Scientist: The target is a type II toxin-antitoxin system RelE/ParE family toxin from Alphaproteobacteria: MGYRFSEQALNDADALYQSSLDQFGPRAAERYFAFMLNAAQFAADHPLASPERTGSSIPLRVRYFGAHLLVYQTVEGGIVIQRIFHQNQDWFDLL

The starting nanobody, numbered sequentially, is: EVQLVESGGGLVQAGGSLRLSCAASGFTVSENNMYWYRQAPGKEREWVAAINVEGETVYADSVKGRFTISRDNSKNTVYLQMNSLKPEDTAVYYCNVNVLVGRFTPEQYWGQGTQVTVSS

Backbone model:
Amino acid sequence: MGYRFSEQALNDADALYQSSLDQFGPRAAERYFAFMLNAAQFAADHPLASPERTGSSIPLRVRYFGAHLLVYQTVEGGIVIQRIFHQNQDWFDLL
Amino acid sequence: EVQLVESGGGLVQAGGSLRLSCAASGFTVSENNMYWYRQAPGKEREWVAAINVEGETVYADSVKGRFTISRDNSKNTVYLQMNSLKPEDTAVYYCNVNVLVGRFTPEQYWGQGTQVTVSS
Repeated sequence: MGYRFSEQALNDADALYQSSLDQFGPRAAERYFAFMLNAAQFAADHPLASPERTGSSIPLRVRYFGAHLLVYQTVEGGIVIQRIFHQNQDWFDLL
Repeated sequence: EVQLVESGGGLVQAGGSLRLSCAASGFTVSENNMYWYRQAPGKEREWVAAINVEGETVYADSVKGRFTISRDNSKNTVYLQMNSLKPEDTAVYYCNVNVLVGRFTPEQYWGQGTQVTVSS
């Protein structure tokens, strides 16, 4: 029922926060960061997207929030956020 | 101070309808995911419905098609419209939110609950 960030996702989140801070100031950056974390929690709590099985081949999933997206895997007890990309990046090639 | 106050529960005959309300204070409903849970006597609390910041809704299979979660941002309130009620819907219904108190630190808050009793 929870979410974790991979090491790469933590770096992505920090970069997102810094970019938001630079472009829109601290209040907007904090609200957008909270928006991202609420999107992560919602993905973790999505009861209809239960994995059929936790096998060796767990598919990656994508959840959009604002102009960005979370790339995550479902695991036992929740999700792992693997990356955070801007929707305009060639994020599919970077996986 | 974060508070959630549920209301609208009661006794209803099978096939009937109820609308539950969750009045929120200490945080903004439209900026948080909001949840309904229920707990029947002798059972574990189970998730029922959710609405996210963008207004997307999801439901447990047992209530899909019969229950609708919604919100009114001007009243800072979340609703659960319950139609086609069954005796197995009898439970205490709880409103729930996770509010960030630090950058990565959510704290979970619950209301006191409202009793729904569906007679056959």

Colleague: All structures and binding outcomes here are computed, with no measurements behind them.

Scientist: The starting design is our reference until something beats it. Is N33A with N52H an upgrade for binding?

Colleague: No, it's a predicted downgrade. The binder's N33, in CDR1, hydrogen-bonds to the backbone of target N38 and rests against N38 and F42, while N52 in CDR2 also meets F42. The new design has no reliable placement. Alanine's missing amide or histidine's bulk could be responsible.

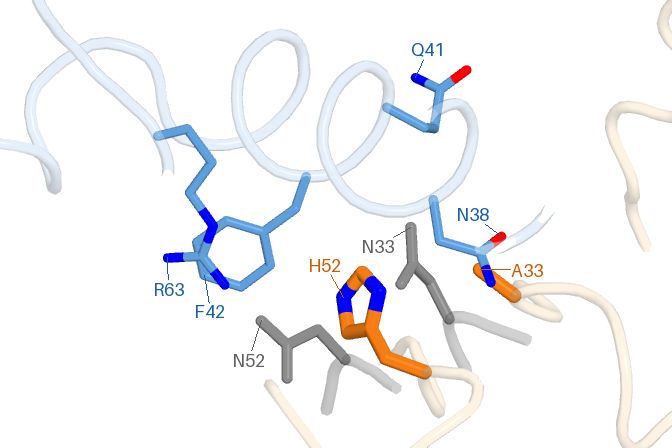
N33A and N52H near target N38 and F42, with old side chains gray, new ones orange and target residues blue. Only one of the repeated predictions is pictured each time, with dashes for its possible hydrogen bonds; the description keeps to bonds found in a majority of the models.

Scientist: Should I expect N33S alone to leave binding intact, or change it?

Colleague: Expect a change for the worse. The pose becomes uncertain. Serine can hydrogen-bond, but may be too short to reach target N38's backbone and cover F42 as asparagine does.

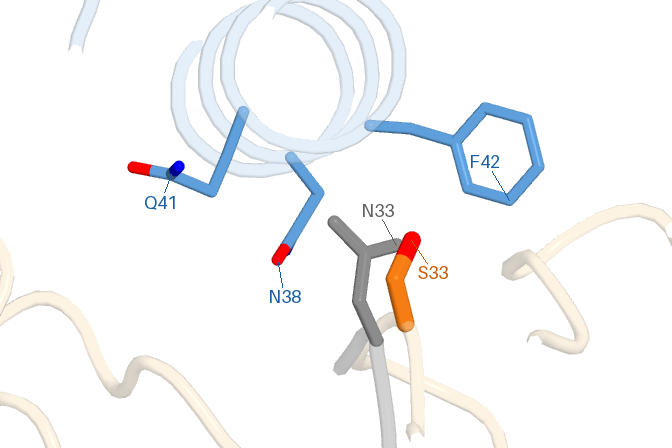
N33S with target N38, Q41 and F42.

Scientist: True or false: E54G in CDR2 would boost affinity.

Colleague: False; predicted affinity goes down. E54 lies against F35 on a target helix, and with glycine no dependable pose emerges. Losing that contact or loosening the loop might explain it.

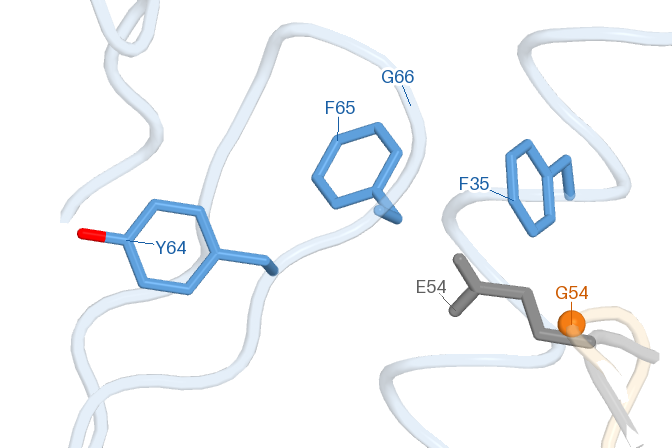
E54G with target F35, Y64 and F65.

Scientist: Is F104Y in CDR3 a neutral change?

Colleague: No, it's predicted to be beneficial, and becomes the reference. Phenylalanine touches target F5, F33 and L37; tyrosine keeps F33 and L37. Binder N33 also gains a backbone hydrogen bond to target N38. The added hydroxyl has no evident partner, so its role is unclear.

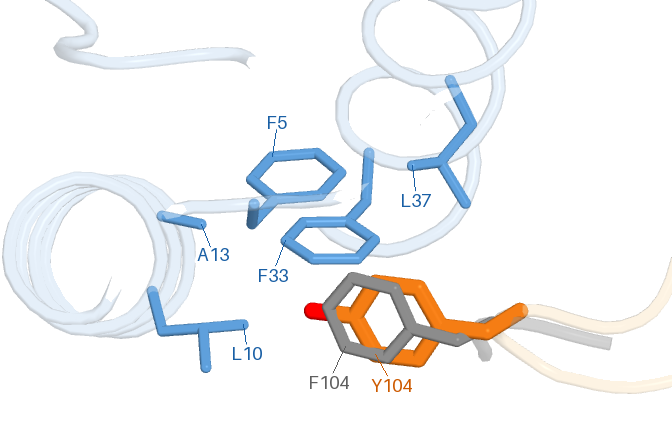
F104Y with target F5, F33 and L37.

Scientist: What does L100P, also in CDR3, do to binding?

Colleague: It strengthens predicted binding and is carried forward. Both side chains sit against target A34 and L37, and binder R103 actually loses contact with target F33. Since proline restricts the backbone, it may hold the loop in a suitable shape.

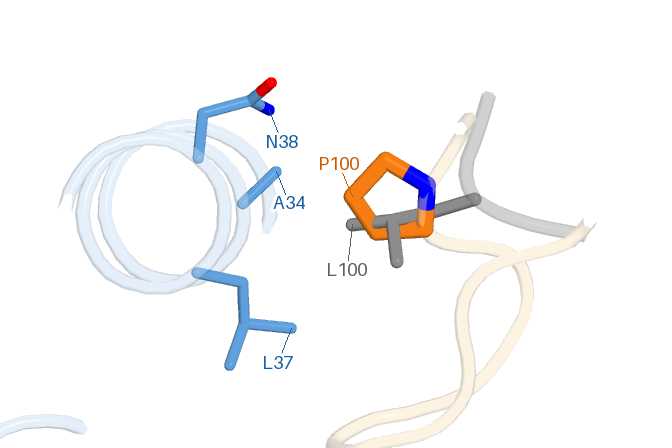
L100P with target A34, L37 and N38.

Scientist: Is P100L with Q108E an upgrade over that reference?

Colleague: No, it's a large predicted downgrade, with no trustworthy pose. P100 was against target A34 and L37, whereas Q108 in CDR3 had no steady partner. Undoing the proline is a plausible cause, though this design can't separate the substitutions.

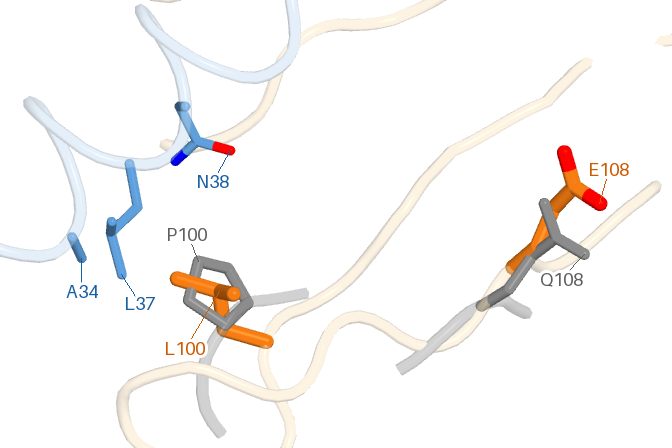
P100L and Q108E, with target A34, L37 and N38.

Scientist: Should I expect N33S with Y104N to leave binding intact?

Colleague: No, expect it to become much worse. In the current reference, Y104 nestles against target F5, L10 and F33 and hydrogen-bonds to D14. Asparagine removes that ring, while serine at 33, already unfavorable alone, probably disrupts the bonds to target N38. The binder's position is left unresolved.

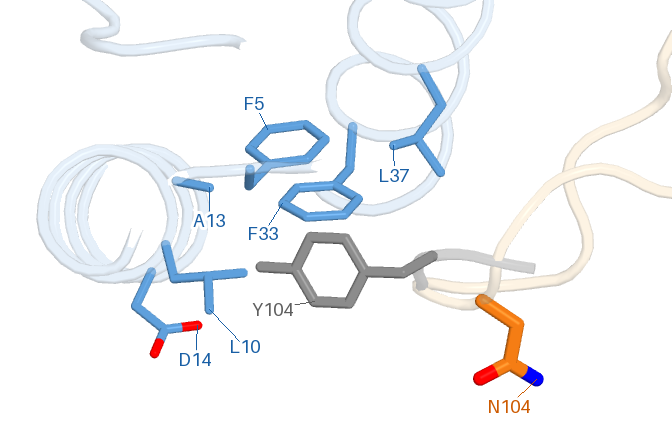
Y104N with target F5, L10, D14 and F33.

Scientist: True or false: N52S with R103L would boost affinity.

Colleague: True, predicted affinity goes up, giving a new reference. Serine keeps asparagine's contact with target F42. In CDR3, R103 had a salt bridge to target D14 and touched Y17; leucine instead meets F5 and F33, an aromatic patch that should suit it.

Elsewhere, binder N33 gains another hydrogen bond to target N38, A50 reaches F42, P100 shifts from A34 to N38, and Y104 leaves F5 and L10. Neither substitution can take sole credit from this comparison.

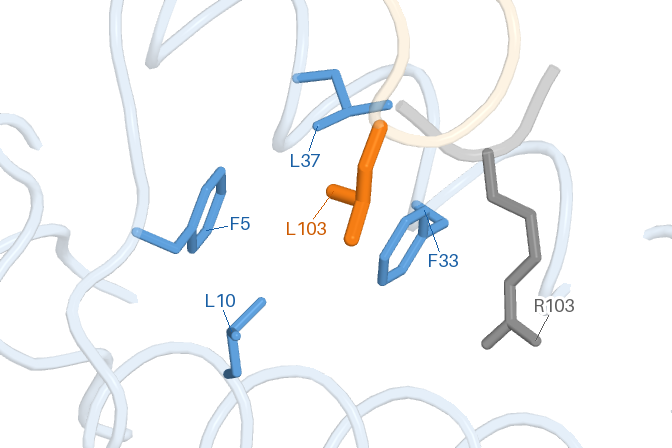
R103L with target F5, F33 and L37, the old binder laid onto the new pose.

Scientist: Is V53P in CDR2 neutral for binding?

Colleague: No, it's predicted to be highly detrimental. Valine spans target F35 and N38, but proline keeps only F35. Its ring may also distort the loop.

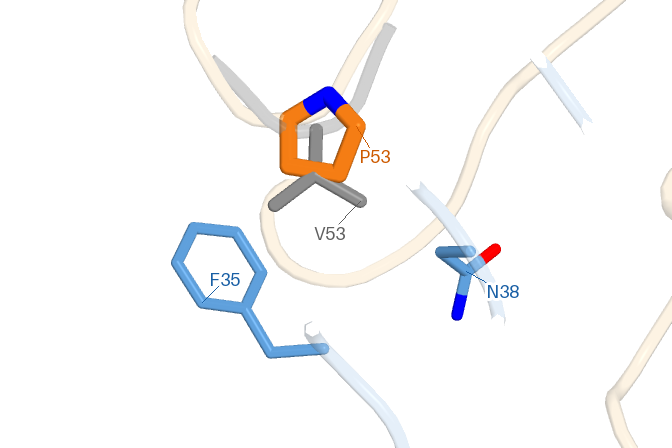
V53P with target F35 and N38.

Scientist: What does Y35W with N98R do?

Colleague: The pair strengthens predicted binding, and both are kept. In CDR1, Y35 touched and hydrogen-bonded to target D45; tryptophan bonds to H46 in the adjoining loop instead. In CDR3, N98 only grazed target N38, whereas the longer arginine lies along Q41 and forms a salt bridge with D45. The substitutions may be complementary, with arginine taking over the partner that position 35 releases.

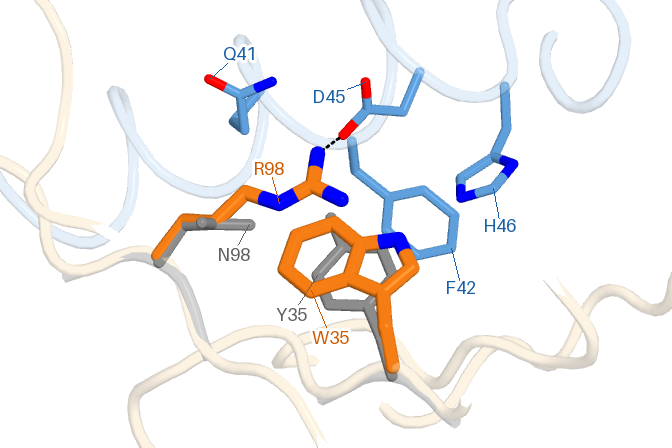
Y35W and N98R with target Q41, D45 and H46.

Scientist: Is V58S in CDR2 an upgrade?

Colleague: No, it's a predicted downgrade. Valine covers target F42 and H46, while serine retains only H46. A smaller, polar side chain probably shields the phenylalanine less well.

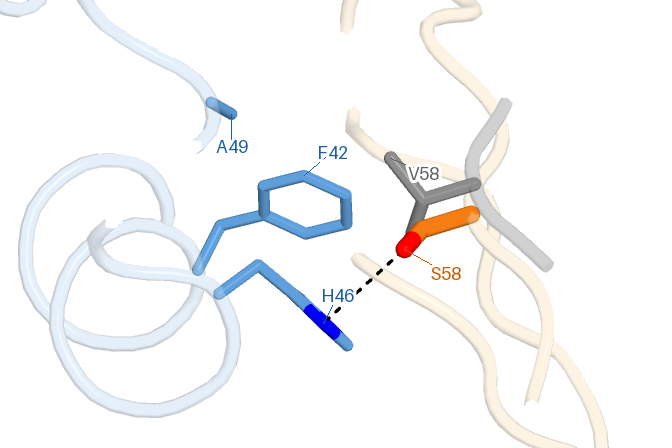
V58S with target F42, H46 and A49.

Scientist: Should I expect going back with S52N to change binding?

Colleague: Expect it to stay intact. Either residue contacts target F42, and the reference keeps serine. This suggests that R103L drove the earlier paired gain, although the background has since changed.

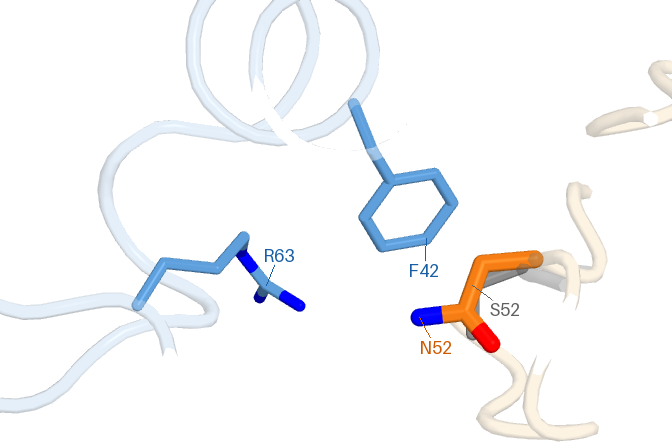
S52N with target F42 and R63.

Scientist: True or false: W35L with S52M would boost affinity.

Colleague: False; predicted affinity drops sharply, and no clear pose remains. Leucine can't make tryptophan's hydrogen bond to target H46, and methionine may crowd the space serine occupies beside F42. Their separate effects are unknown.

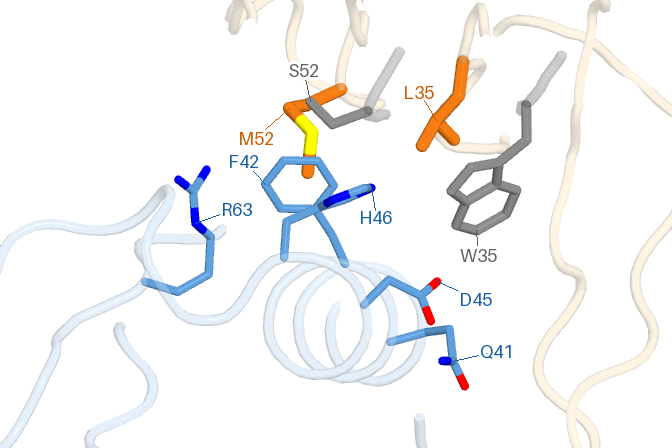
W35L and S52M with target F42, D45 and H46.

Scientist: Is S52V alone a neutral change?

Colleague: No, it's strongly detrimental in the prediction, leaving the placement in doubt. Serine and asparagine both fit beside target F42, so size alone is an unlikely explanation. Valine's branching close to the backbone, or its lack of a polar group, may be the problem.

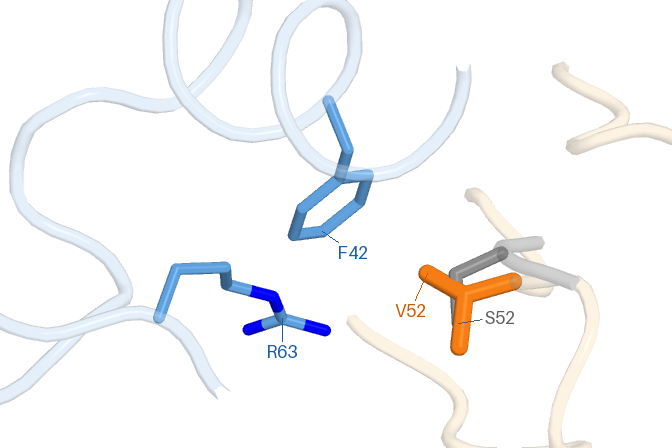
S52V with target F42 and R63.

Scientist: What does R98Q do to binding?

Colleague: Nothing notable; predicted binding holds steady, and R98 stays. Glutamine still rests on target Q41 and replaces the D45 salt bridge with hydrogen bonds to Q41 and D45. Reach and polarity seem to matter more than charge.

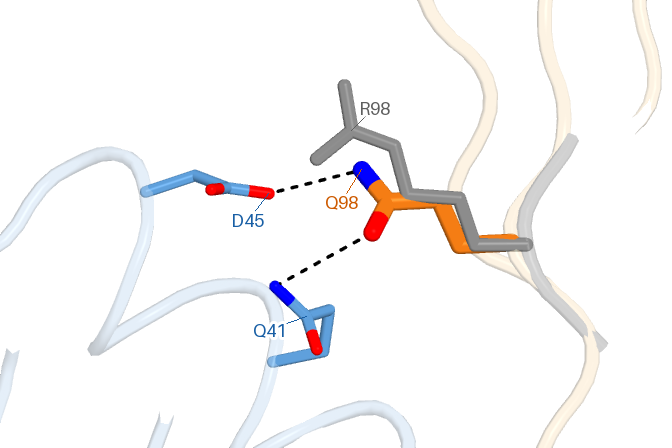
R98Q with target Q41 and D45.

Scientist: Is E31R with Q108E an upgrade?

Colleague: No, it's a predicted sideways move. Binder position 31, in CDR1, keeps its hydrogen bond to target N38, which uses the binder's backbone. The new arginine touches the target's own R31, where contact may offset repulsion between like charges. Position 108 has no steady partner either way.

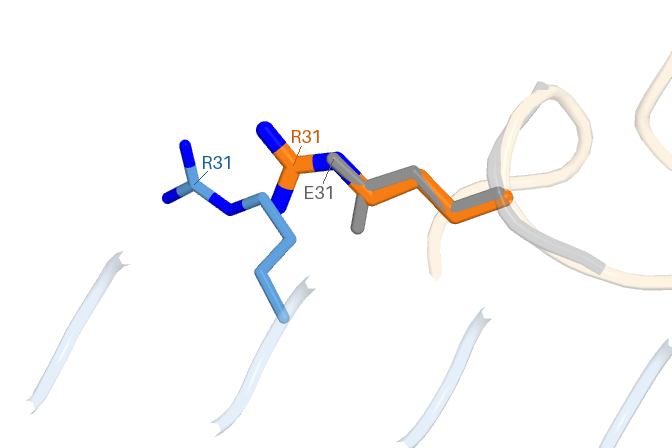
The binder's E31R with target R31.

Scientist: Should I expect E31R with T105E to leave binding intact?

Colleague: Yes, predicted binding stays intact. The arginine again approaches target R31 and preserves the backbone bond to N38. Neither threonine nor glutamate at CDR3 position 105 steadily engages the target. The reference is unchanged.

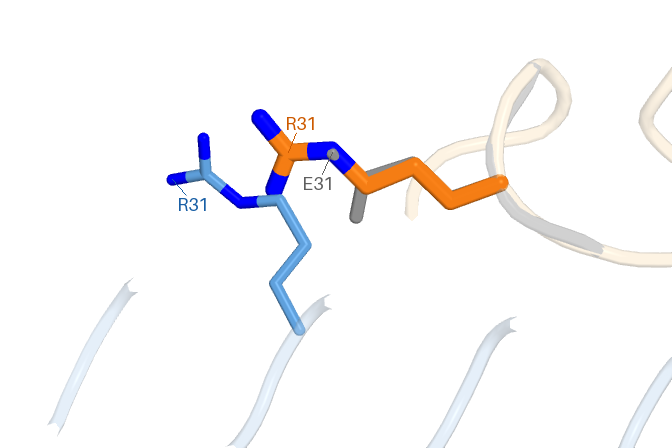
E31R on the binder beside target R31.

Scientist: True or false: A50G with P106L would boost affinity.

Colleague: False; predicted affinity goes down. In CDR2, A50 touches target F42 and H46, and glycine loses both. In CDR3, P106 only brushes target Q41, while leucine contacts L37 and Q41.

Binder W35 now leans on target F42 and H46, and E56 on F42, but the E31–N38 and W35–H46 hydrogen bonds disappear, as does P100's contact with L37. The new packing apparently fails to compensate, and either substitution could be responsible.

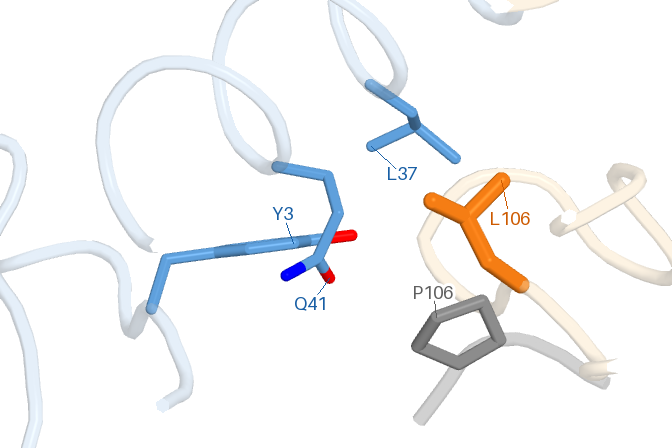
P106L with target Y3, L37 and Q41.

Scientist: Is P100N neutral for binding?

Colleague: No, it's predicted to be detrimental. Proline contacts target L37 and N38; asparagine keeps only L37. Binder Y104 picks up F33 and L37, but N33 loses hydrogen bonds to N38, and L103 leaves F5. That fits the idea that proline organizes the surrounding interface.

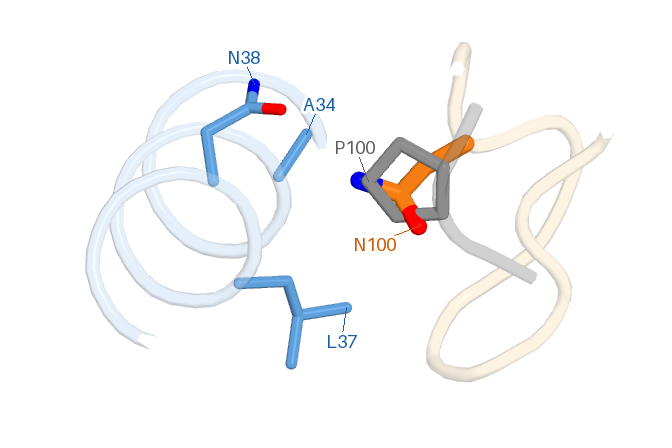
P100N with target A34, L37 and N38.

Scientist: Which design comes out best overall?

Colleague: The one carrying Y35W, N52S, N98R, P100 in place of L100, R103L and F104Y. It is predicted to bind far better than the start, with a confidently modelled interface: EVQLVESGGGLVQAGGSLRLSCAASGFTVSENNMWWYRQAPGKEREWVAAISVEGETVYADSVKGRFTISRDNSKNTVYLQMNSLKPEDTAVYYCNVRVPVGLYTPEQYWGQGTQVTVSS

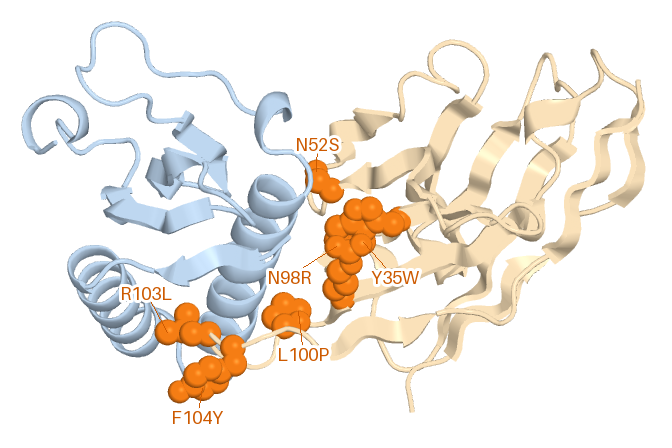
The final complex, target pale blue and binder pale orange, with side chains that differ from the start as orange spheres.

Scientist: So what does this target want from a binder?

Colleague: The predictions favor close coverage of its helical face from F33 to D45, plus nearby F5 and H46. On the binder, N33 supplies hydrogen bonds to target N38, V53 and E54 cover F35, and A50 and V58 provide compact nonpolar contacts with F42 and H46. Position 52 suits serine or asparagine. W35 bonds to target H46, alongside a long polar residue at 98, arginine or glutamine, for Q41 and D45.

In CDR3, they favor proline at 100 and leucine at 103, against target F5 and F33. Tyrosine at 104 helped when introduced, though it has no steady contact in the final model. E56's salt bridge to target R63 is present at both start and finish but untested, and positions 31, 105 and 108 appear tolerant.

The predictions argue against serine at 33 or 58, glycine at 54, valine at 52, proline at 53, and replacing the proline at 100.